Mutating an antibody Fv against an OmpA-like domain

The target, an OmpA-like domain-containing protein from Alphaproteobacteria: MRVNFAFDSAAIALDQKPALRQLCRIMEEMDIKLVRVIGHTDAVGGAAYNQQLSMLRAKEVTRFFADECHIALERLEAVGVGEQFLLNSGNPKADENRRVEFQAVS

The starting antibody Fv: VH: QVQLVQSGAEVKKPGSSVKVSCKASGYSLKLYVSHWVRQAPGQGLEWIGWIFSRLGTTEYNEKFKGKATITADESTNTAYMELSSLRSEDTAVYYCARGDGDKALAYWGQGTLVTVSS VL: DIQMTQSPSTLSASVGDRVTITCRSSQSLDDDDDNDFFEWYQQKPGKAPKLLIYKVSSLESGVPARFSGSGSGTEFTLTISSLQPDDFATYYCFQLDDTKYTFGQGTKVEVK

The site combines target loops, including Phe7 to Ala11, Val44, Gly45, Asn91, Lys93 and Arg98, with helical residues such as Tyr49, Leu53, Leu56 and Glu60. Numbering runs sequentially along each chain, and antibody residues are labelled heavy-chain or light-chain. All structures and binding outcomes here are computed, and none is measured. Each step is compared with the parent, the best design up to that point.

1. What happens on changing heavy-chain phenylalanine 52 to asparagine, when its ring rests against target Ser9, Tyr49, Leu53 and Leu56? Prediction: The mutation is expected to hurt badly, and the parent stays. The antibody adopts a different pose, with the asparagine against target Ala19. A small polar side chain probably cannot replace the ring on this largely hydrophobic patch.

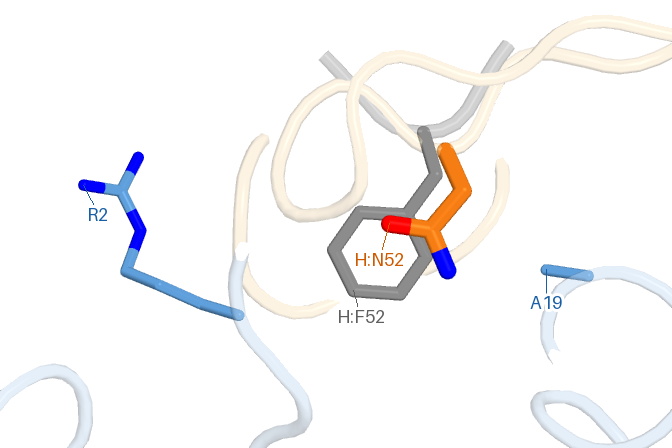
Heavy-chain phenylalanine 52 to asparagine near target Arg2 and Ala19, with the parent overlaid on the variant's pose; close-ups show the old side chain gray, the new one orange and target residues blue. The close-ups each come from a single predicted structure, whose polar contacts are dashed; the text follows the consensus of the predictions, so the two can differ.

2. Light-chain Asp36 forms a salt bridge with target Lys93. What comes of mutating aspartate 36 to tyrosine? Prediction: Stability is expected to change little, so the aspartate stays. The tyrosine finds no lasting contact. The bridge may be dispensable because light-chain Asp30 also pairs with Lys93 in the parent.

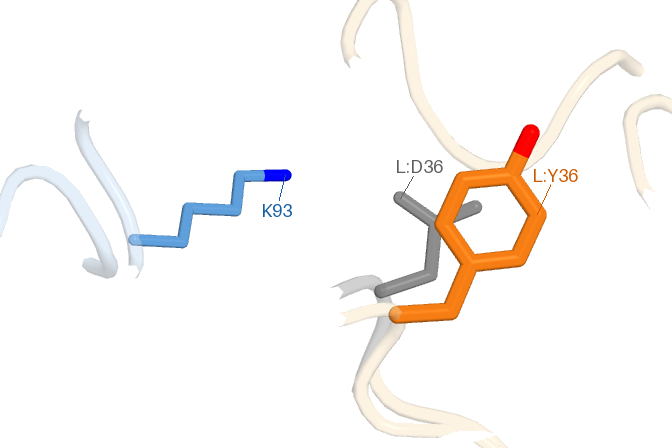
Light-chain aspartate 36 to tyrosine, with target Lys93.

3. How does light-chain phenylalanine 37 to leucine fare, given that the ring lies against target Phe7? Prediction: It is predicted to destabilize the complex greatly and is dropped. The leucine touches target Val44 instead, and light-chain Asn35 loses its hydrogen bond to target Asn91. Contact between the two aromatic rings may help seat this loop.

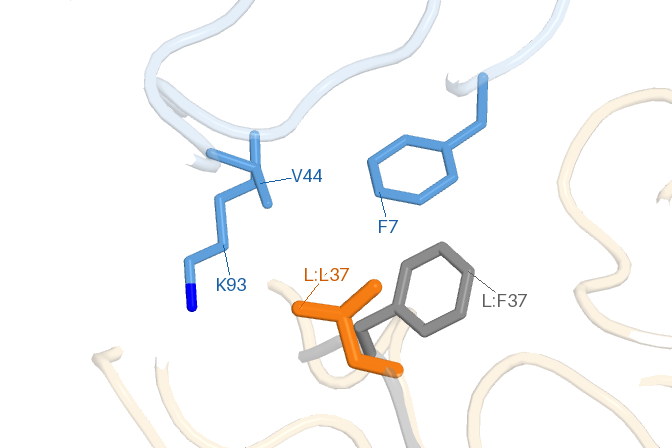
Light-chain phenylalanine 37 to leucine, with target Phe7, Val44 and Lys93.

4. Heavy-chain Arg54 leans on target Leu56 and forms a salt bridge with Glu60. What does arginine 54 to valine do? Prediction: A large destabilization is predicted, and arginine is retained. The variant has no reliable pose, so its contacts are unknown. Valine lacks both the reach and the charge of arginine, and either could matter.

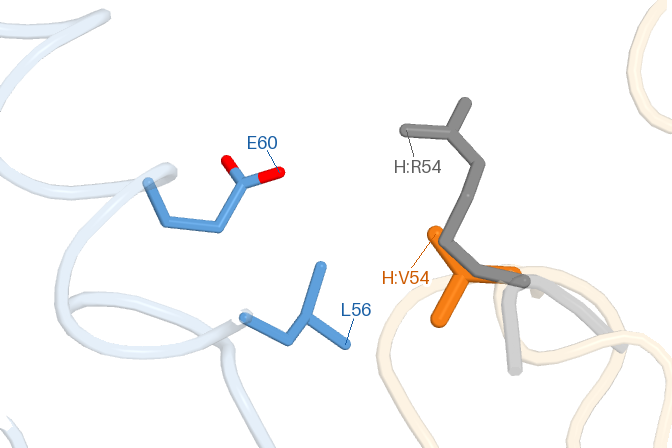
Heavy-chain arginine 54 to valine, with target Leu56 and Glu60.

5. What follows from heavy-chain tyrosine 32 to proline, at a position touching target Ser9 and Ala11? Prediction: This is expected to hurt severely, leaving the parent in place. No dependable pose emerges. Proline restricts the backbone and may distort the flanking heavy-chain Leu31 and Val33, whose backbones hydrogen-bond to those of target Ala10 and Asp8.

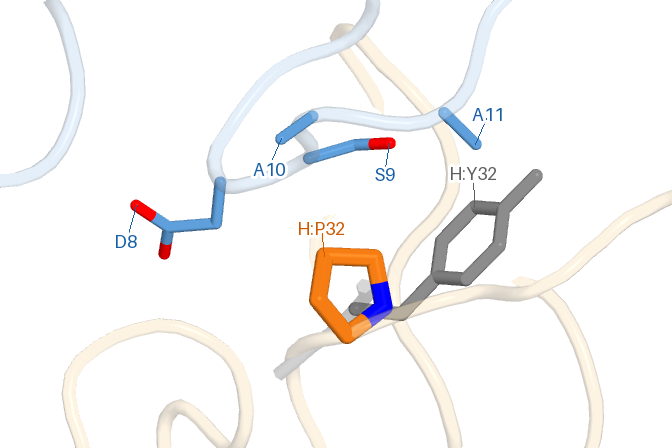
Heavy-chain tyrosine 32 to proline, overlaid on the parent's pose, with target Asp8, Ser9, Ala10 and Ala11.

6. Heavy-chain Gly101 makes a backbone-to-backbone hydrogen bond with target Phe7. What is the effect of glycine 101 to arginine? Prediction: The complex is predicted to be strongly destabilized, and glycine remains. The variant cannot be placed with any certainty. Such a close backbone approach may leave no room for a long side chain, or may need glycine's flexibility.

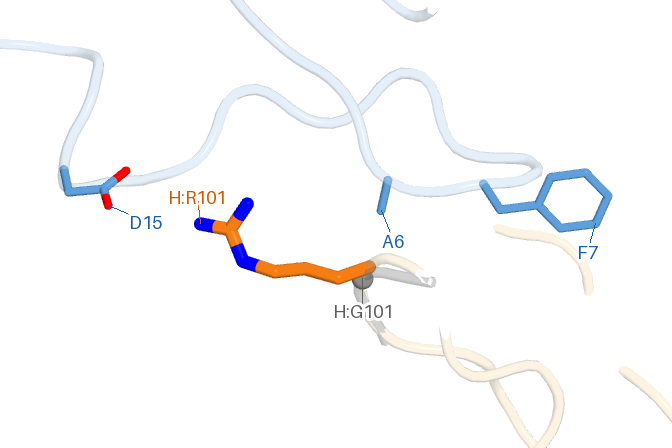
Heavy-chain glycine 101 to arginine, with target Ala6, Phe7 and Asp15.

7. Heavy-chain Asp102 forms a salt bridge with target Arg98 but also sits near the like-charged Asp95. What if the charge is reversed, by aspartate 102 to lysine? Prediction: The mutation is expected neither to help nor to hurt appreciably, and it is not kept. The pose is different, however, with the lysine just grazing target Leu14 and Asp15. The tie therefore says little about whether lysine suits the original site.

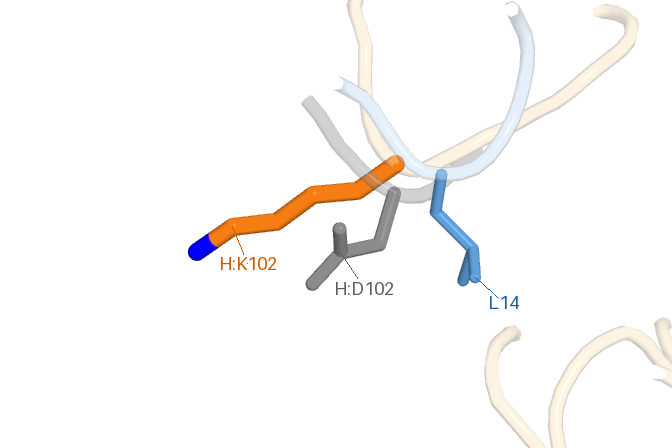
Heavy-chain aspartate 102 to lysine near target Leu14, with the parent overlaid on the variant's pose.

8. What about heavy-chain tyrosine 32 to histidine, replacing the ring beside target Ser9 and Ala11? Prediction: This is predicted to stabilize the complex, and the variant becomes the parent. Histidine keeps both contacts and adds a hydrogen bond to Ser9, although heavy-chain Phe52 no longer touches that serine. The compact polar ring probably suits the small hydroxyl partner, without constraining the backbone as proline does.

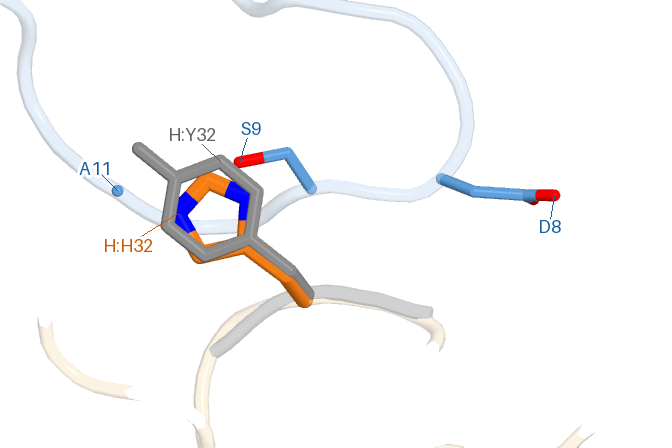
Heavy-chain tyrosine 32 to histidine, with target Asp8, Ser9 and Ala11.

9. In this parent, heavy-chain Arg54 touches target Leu56, pairs with Glu60 and lies near the like-charged Arg63. How does arginine 54 to tyrosine turn out? Prediction: It is expected to hurt a great deal and is set aside. Tyrosine keeps Leu56 and hydrogen-bonds to Arg63, but the salt bridge goes and the pose shifts. Heavy-chain His32 loses its packing against target Ser9, and heavy-chain Thr57 leaves Tyr49. Taken with valine, this suggests a preference for a long, flexible, positive side chain.

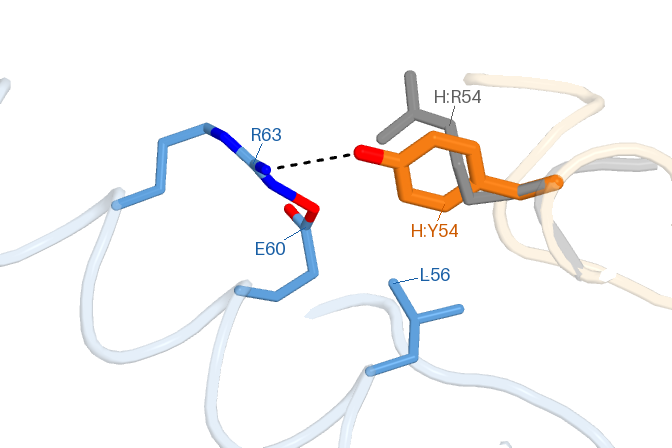
Heavy-chain arginine 54 to tyrosine, with target Leu56, Glu60 and Arg63.

10. What does heavy-chain aspartate 102 to arginine do, where the aspartate pairs with target Arg98 close to Asp95? Prediction: It is predicted to destabilize the complex, so the parent stands. Arginine bridges to Asp95 in place of Arg98. Among other changes, heavy-chain Gly101 loses its backbone bond to target Phe7, and light-chain Asp36 its bridge to Lys93. The new charge pair seems not to make up for disturbing the neighboring contacts.

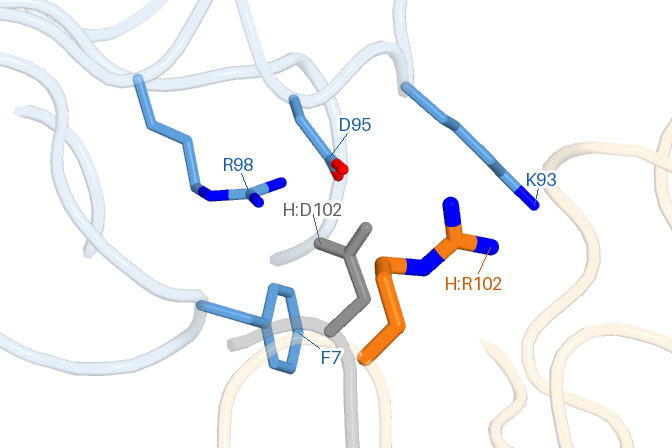
Heavy-chain aspartate 102 to arginine, with target Phe7, Lys93, Asp95 and Arg98.

11. Heavy-chain Thr57 rests on target Tyr49. What changes with threonine 57 to asparagine? Prediction: The expected effect is about neutral, and threonine stays. Asparagine also rests on Tyr49, while heavy-chain Leu31 gains contact with target Leu56 and light-chain Asp36 loses its bridge to Lys93. Either small polar side chain appears adequate here.

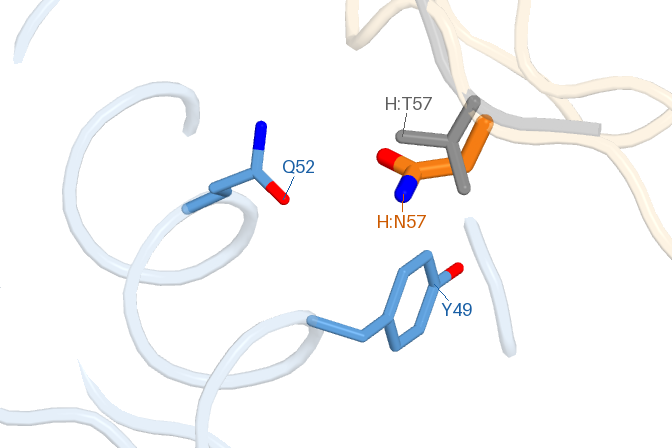
Heavy-chain threonine 57 to asparagine, with target Tyr49 and Gln52.

12. What results from light-chain phenylalanine 37 to valine, opposite target Phe7? Prediction: The mutation is expected to hurt and is not carried forward. Valine still touches Phe7, light-chain Tyr101 gains a hydrogen bond to target Asp8, and heavy-chain Phe52 returns to Ser9. These gains apparently do not offset the loss of a broad aromatic surface.

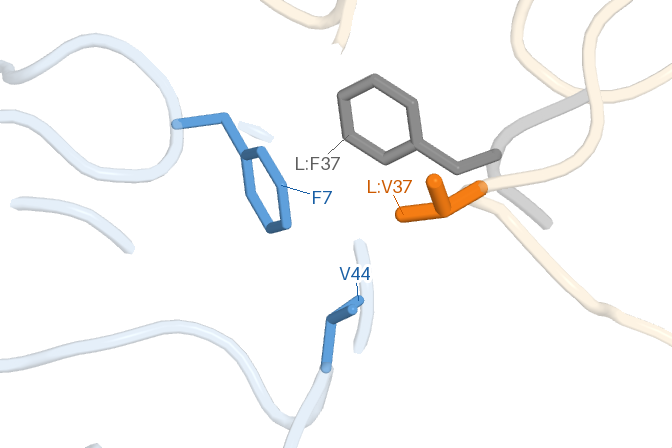
Light-chain phenylalanine 37 to valine, with target Phe7 and Val44.

13. How does light-chain phenylalanine 37 to leucine fare in the parent carrying heavy-chain His32, where the ring still meets target Phe7? Prediction: Destabilization is again predicted, though less than in step 3, and phenylalanine stays. This time leucine reaches Phe7, and light-chain Asp98 and Tyr101 gain hydrogen bonds to the target's Gly46 backbone and Asp8, respectively. With both aliphatic replacements falling short, the ring's size or flatness probably matters.

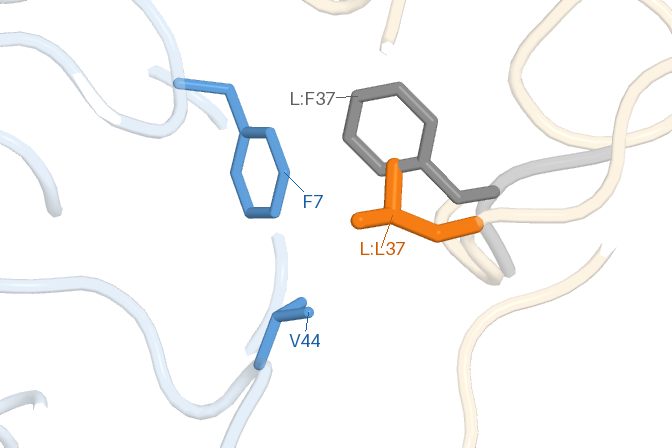
Light-chain phenylalanine 37 to leucine, with target Phe7 and Val44.

14. Heavy-chain Leu31 bonds backbone to backbone with target Ala10 and packs against Ala10, Ala11 and Glu60. What comes of leucine 31 to tyrosine? Prediction: Stability is predicted to be much the same, and leucine is kept. Tyrosine preserves those contacts and adds a hydrogen bond to target Ser9, involving the backbone. Elsewhere, light-chain Asp98 engages target Gly46, but heavy-chain His32 loses its packing on Ser9 and Ala11, and heavy-chain Phe52 trades Tyr49 for Ser9. Gains and losses may cancel.

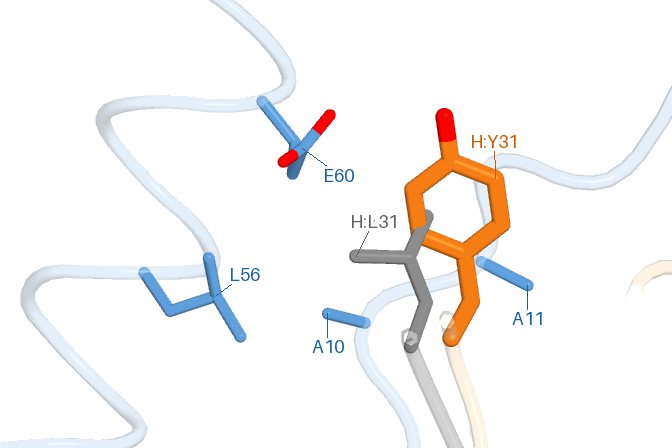
Heavy-chain leucine 31 to tyrosine, with target Ala10, Ala11, Leu56 and Glu60.

15. And heavy-chain leucine 31 to isoleucine, in that same spot against target Ala10, Ala11 and Glu60? Prediction: This is expected to hurt greatly, and the parent is unchanged. Isoleucine makes the same contacts, and heavy-chain His32 loses packing on target Ser9, as it also does with tyrosine. The contacts thus do not explain the result. Possibly branching next to the backbone, which leucine and tyrosine lack, strains the loop.

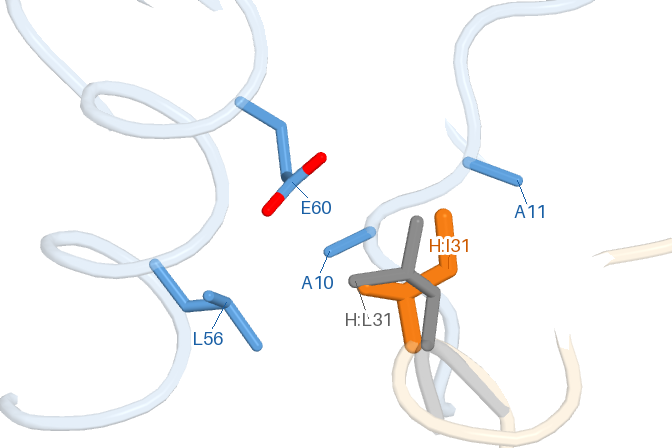
Heavy-chain leucine 31 to isoleucine, with target Ala10, Ala11, Leu56 and Glu60.

16. Heavy-chain Lys103 has no persistent contact with the target. What is the effect of lysine 103 to serine? Prediction: The mutation is expected to help, giving a new parent. Serine only brushes target Phe7, and light-chain Leu96 loses contact with that ring, so the contacts offer little explanation. Removing a long positive side chain from a loop that faces target Arg98 may be favorable.

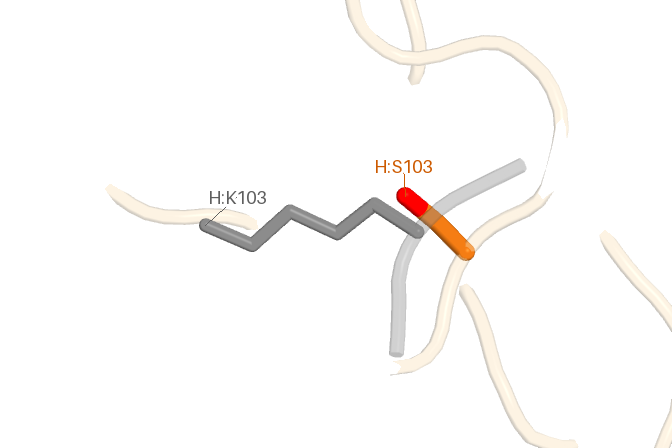
Heavy-chain lysine 103 to serine, with no target residue near enough to be drawn.

17. What happens with heavy-chain alanine 104 to valine, where the alanine makes no consistent target contact? Prediction: Stabilization is predicted, and this variant takes over as the parent. Valine packs against target Phe7, and light-chain Asp30 regains a salt bridge with Lys93. The extra methyl groups probably fill space beside the ring that alanine cannot reach.

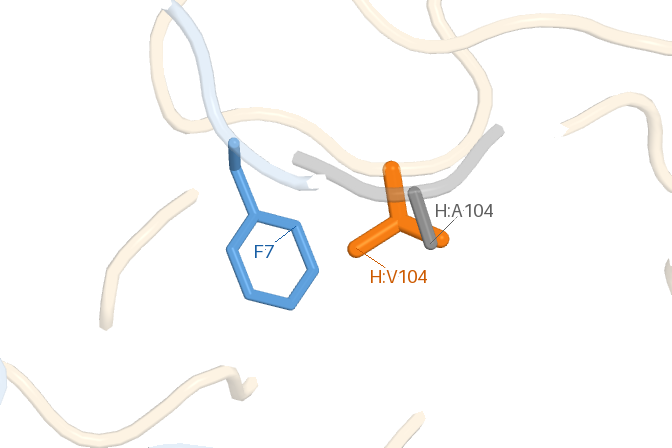
Heavy-chain alanine 104 to valine, with target Phe7.

18. Heavy-chain Asp102 still pairs with target Arg98 near Asp95. What does removing its charge, by aspartate 102 to asparagine, do? Prediction: It is expected to hurt, so aspartate remains. Asparagine loses the bridge and scarcely touches Asp95. Light-chain Lys55 gains a bridge to Asp95, but heavy-chain Val104 leaves target Phe7, and heavy-chain Leu31 and Leu55 lose a contact with Leu56 and a hydrogen bond to Gln52, respectively. In this pose, attraction to Arg98 seems to outweigh repulsion from Asp95.

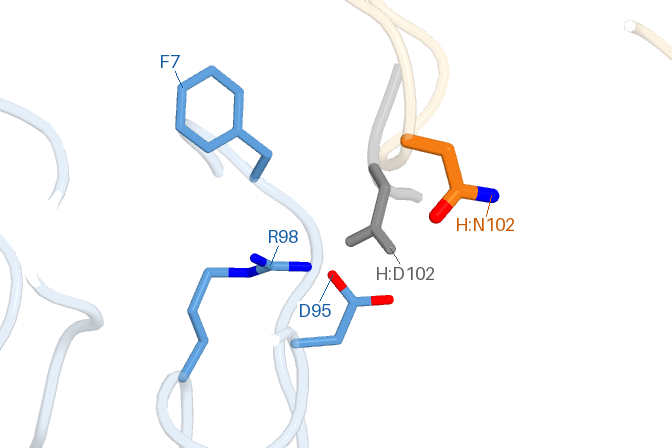
Heavy-chain aspartate 102 to asparagine, with target Phe7, Asp95 and Arg98.

The best design comes from step 17 and carries three heavy-chain mutations: tyrosine 32 to histidine, lysine 103 to serine and alanine 104 to valine. Its complex is predicted to be far more stable than the starting one, with a confidently modelled interface.

Its sequence: VH: QVQLVQSGAEVKKPGSSVKVSCKASGYSLKLHVSHWVRQAPGQGLEWIGWIFSRLGTTEYNEKFKGKATITADESTNTAYMELSSLRSEDTAVYYCARGDGDSVLAYWGQGTLVTVSS VL: DIQMTQSPSTLSASVGDRVTITCRSSQSLDDDDDNDFFEWYQQKPGKAPKLLIYKVSSLESGVPARFSGSGSGTEFTLTISSLQPDDFATYYCFQLDDTKYTFGQGTKVEVK

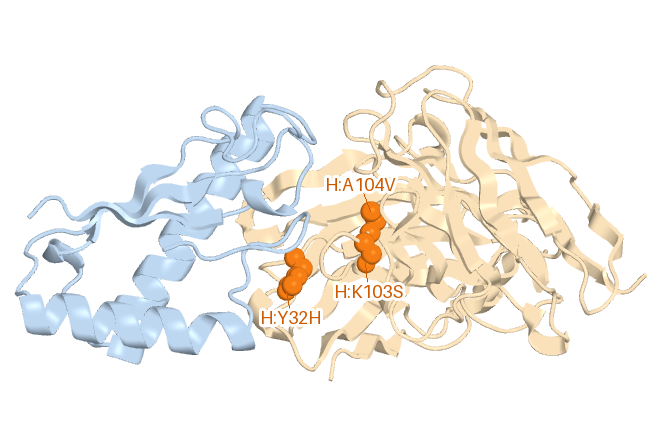
The whole final complex, with the target pale blue, the antibody pale orange and side chains that differ from the start as orange spheres.

What does this target want from a binder? Along its Phe7 to Ala11 loop, the predictions favor backbone hydrogen bonds from heavy-chain Leu31, Val33 and Gly101, with heavy-chain His32 as a polar partner for Ser9. Around target Phe7, they favor an aromatic ring at light-chain 37 and a modest hydrophobic side chain at heavy-chain 104, next to a small serine at 103.

On the target helix bearing Tyr49, Leu53 and Leu56, they favor heavy-chain Phe52, accompanied by the untested heavy-chain Trp50 and Leu55. Arginine is preferred at heavy-chain 54, although the final model shows it against Leu56 without the Glu60 salt bridge, so charge may not be the whole reason. Aspartate at heavy-chain 102 suits target Arg98. Light-chain 36 and heavy-chain 57 tolerate the replacements tried, and heavy-chain 31 accepts tyrosine.

The predictions argue against shrinking the rings at heavy-chain 52 and light-chain 37. In the heavy chain, they also disfavor isoleucine at 31, proline at 32, valine or tyrosine at 54, a bulky residue at 101, and arginine or asparagine at 102. Added hydrogen bonds and salt bridges often fail to compensate when existing contacts are disturbed.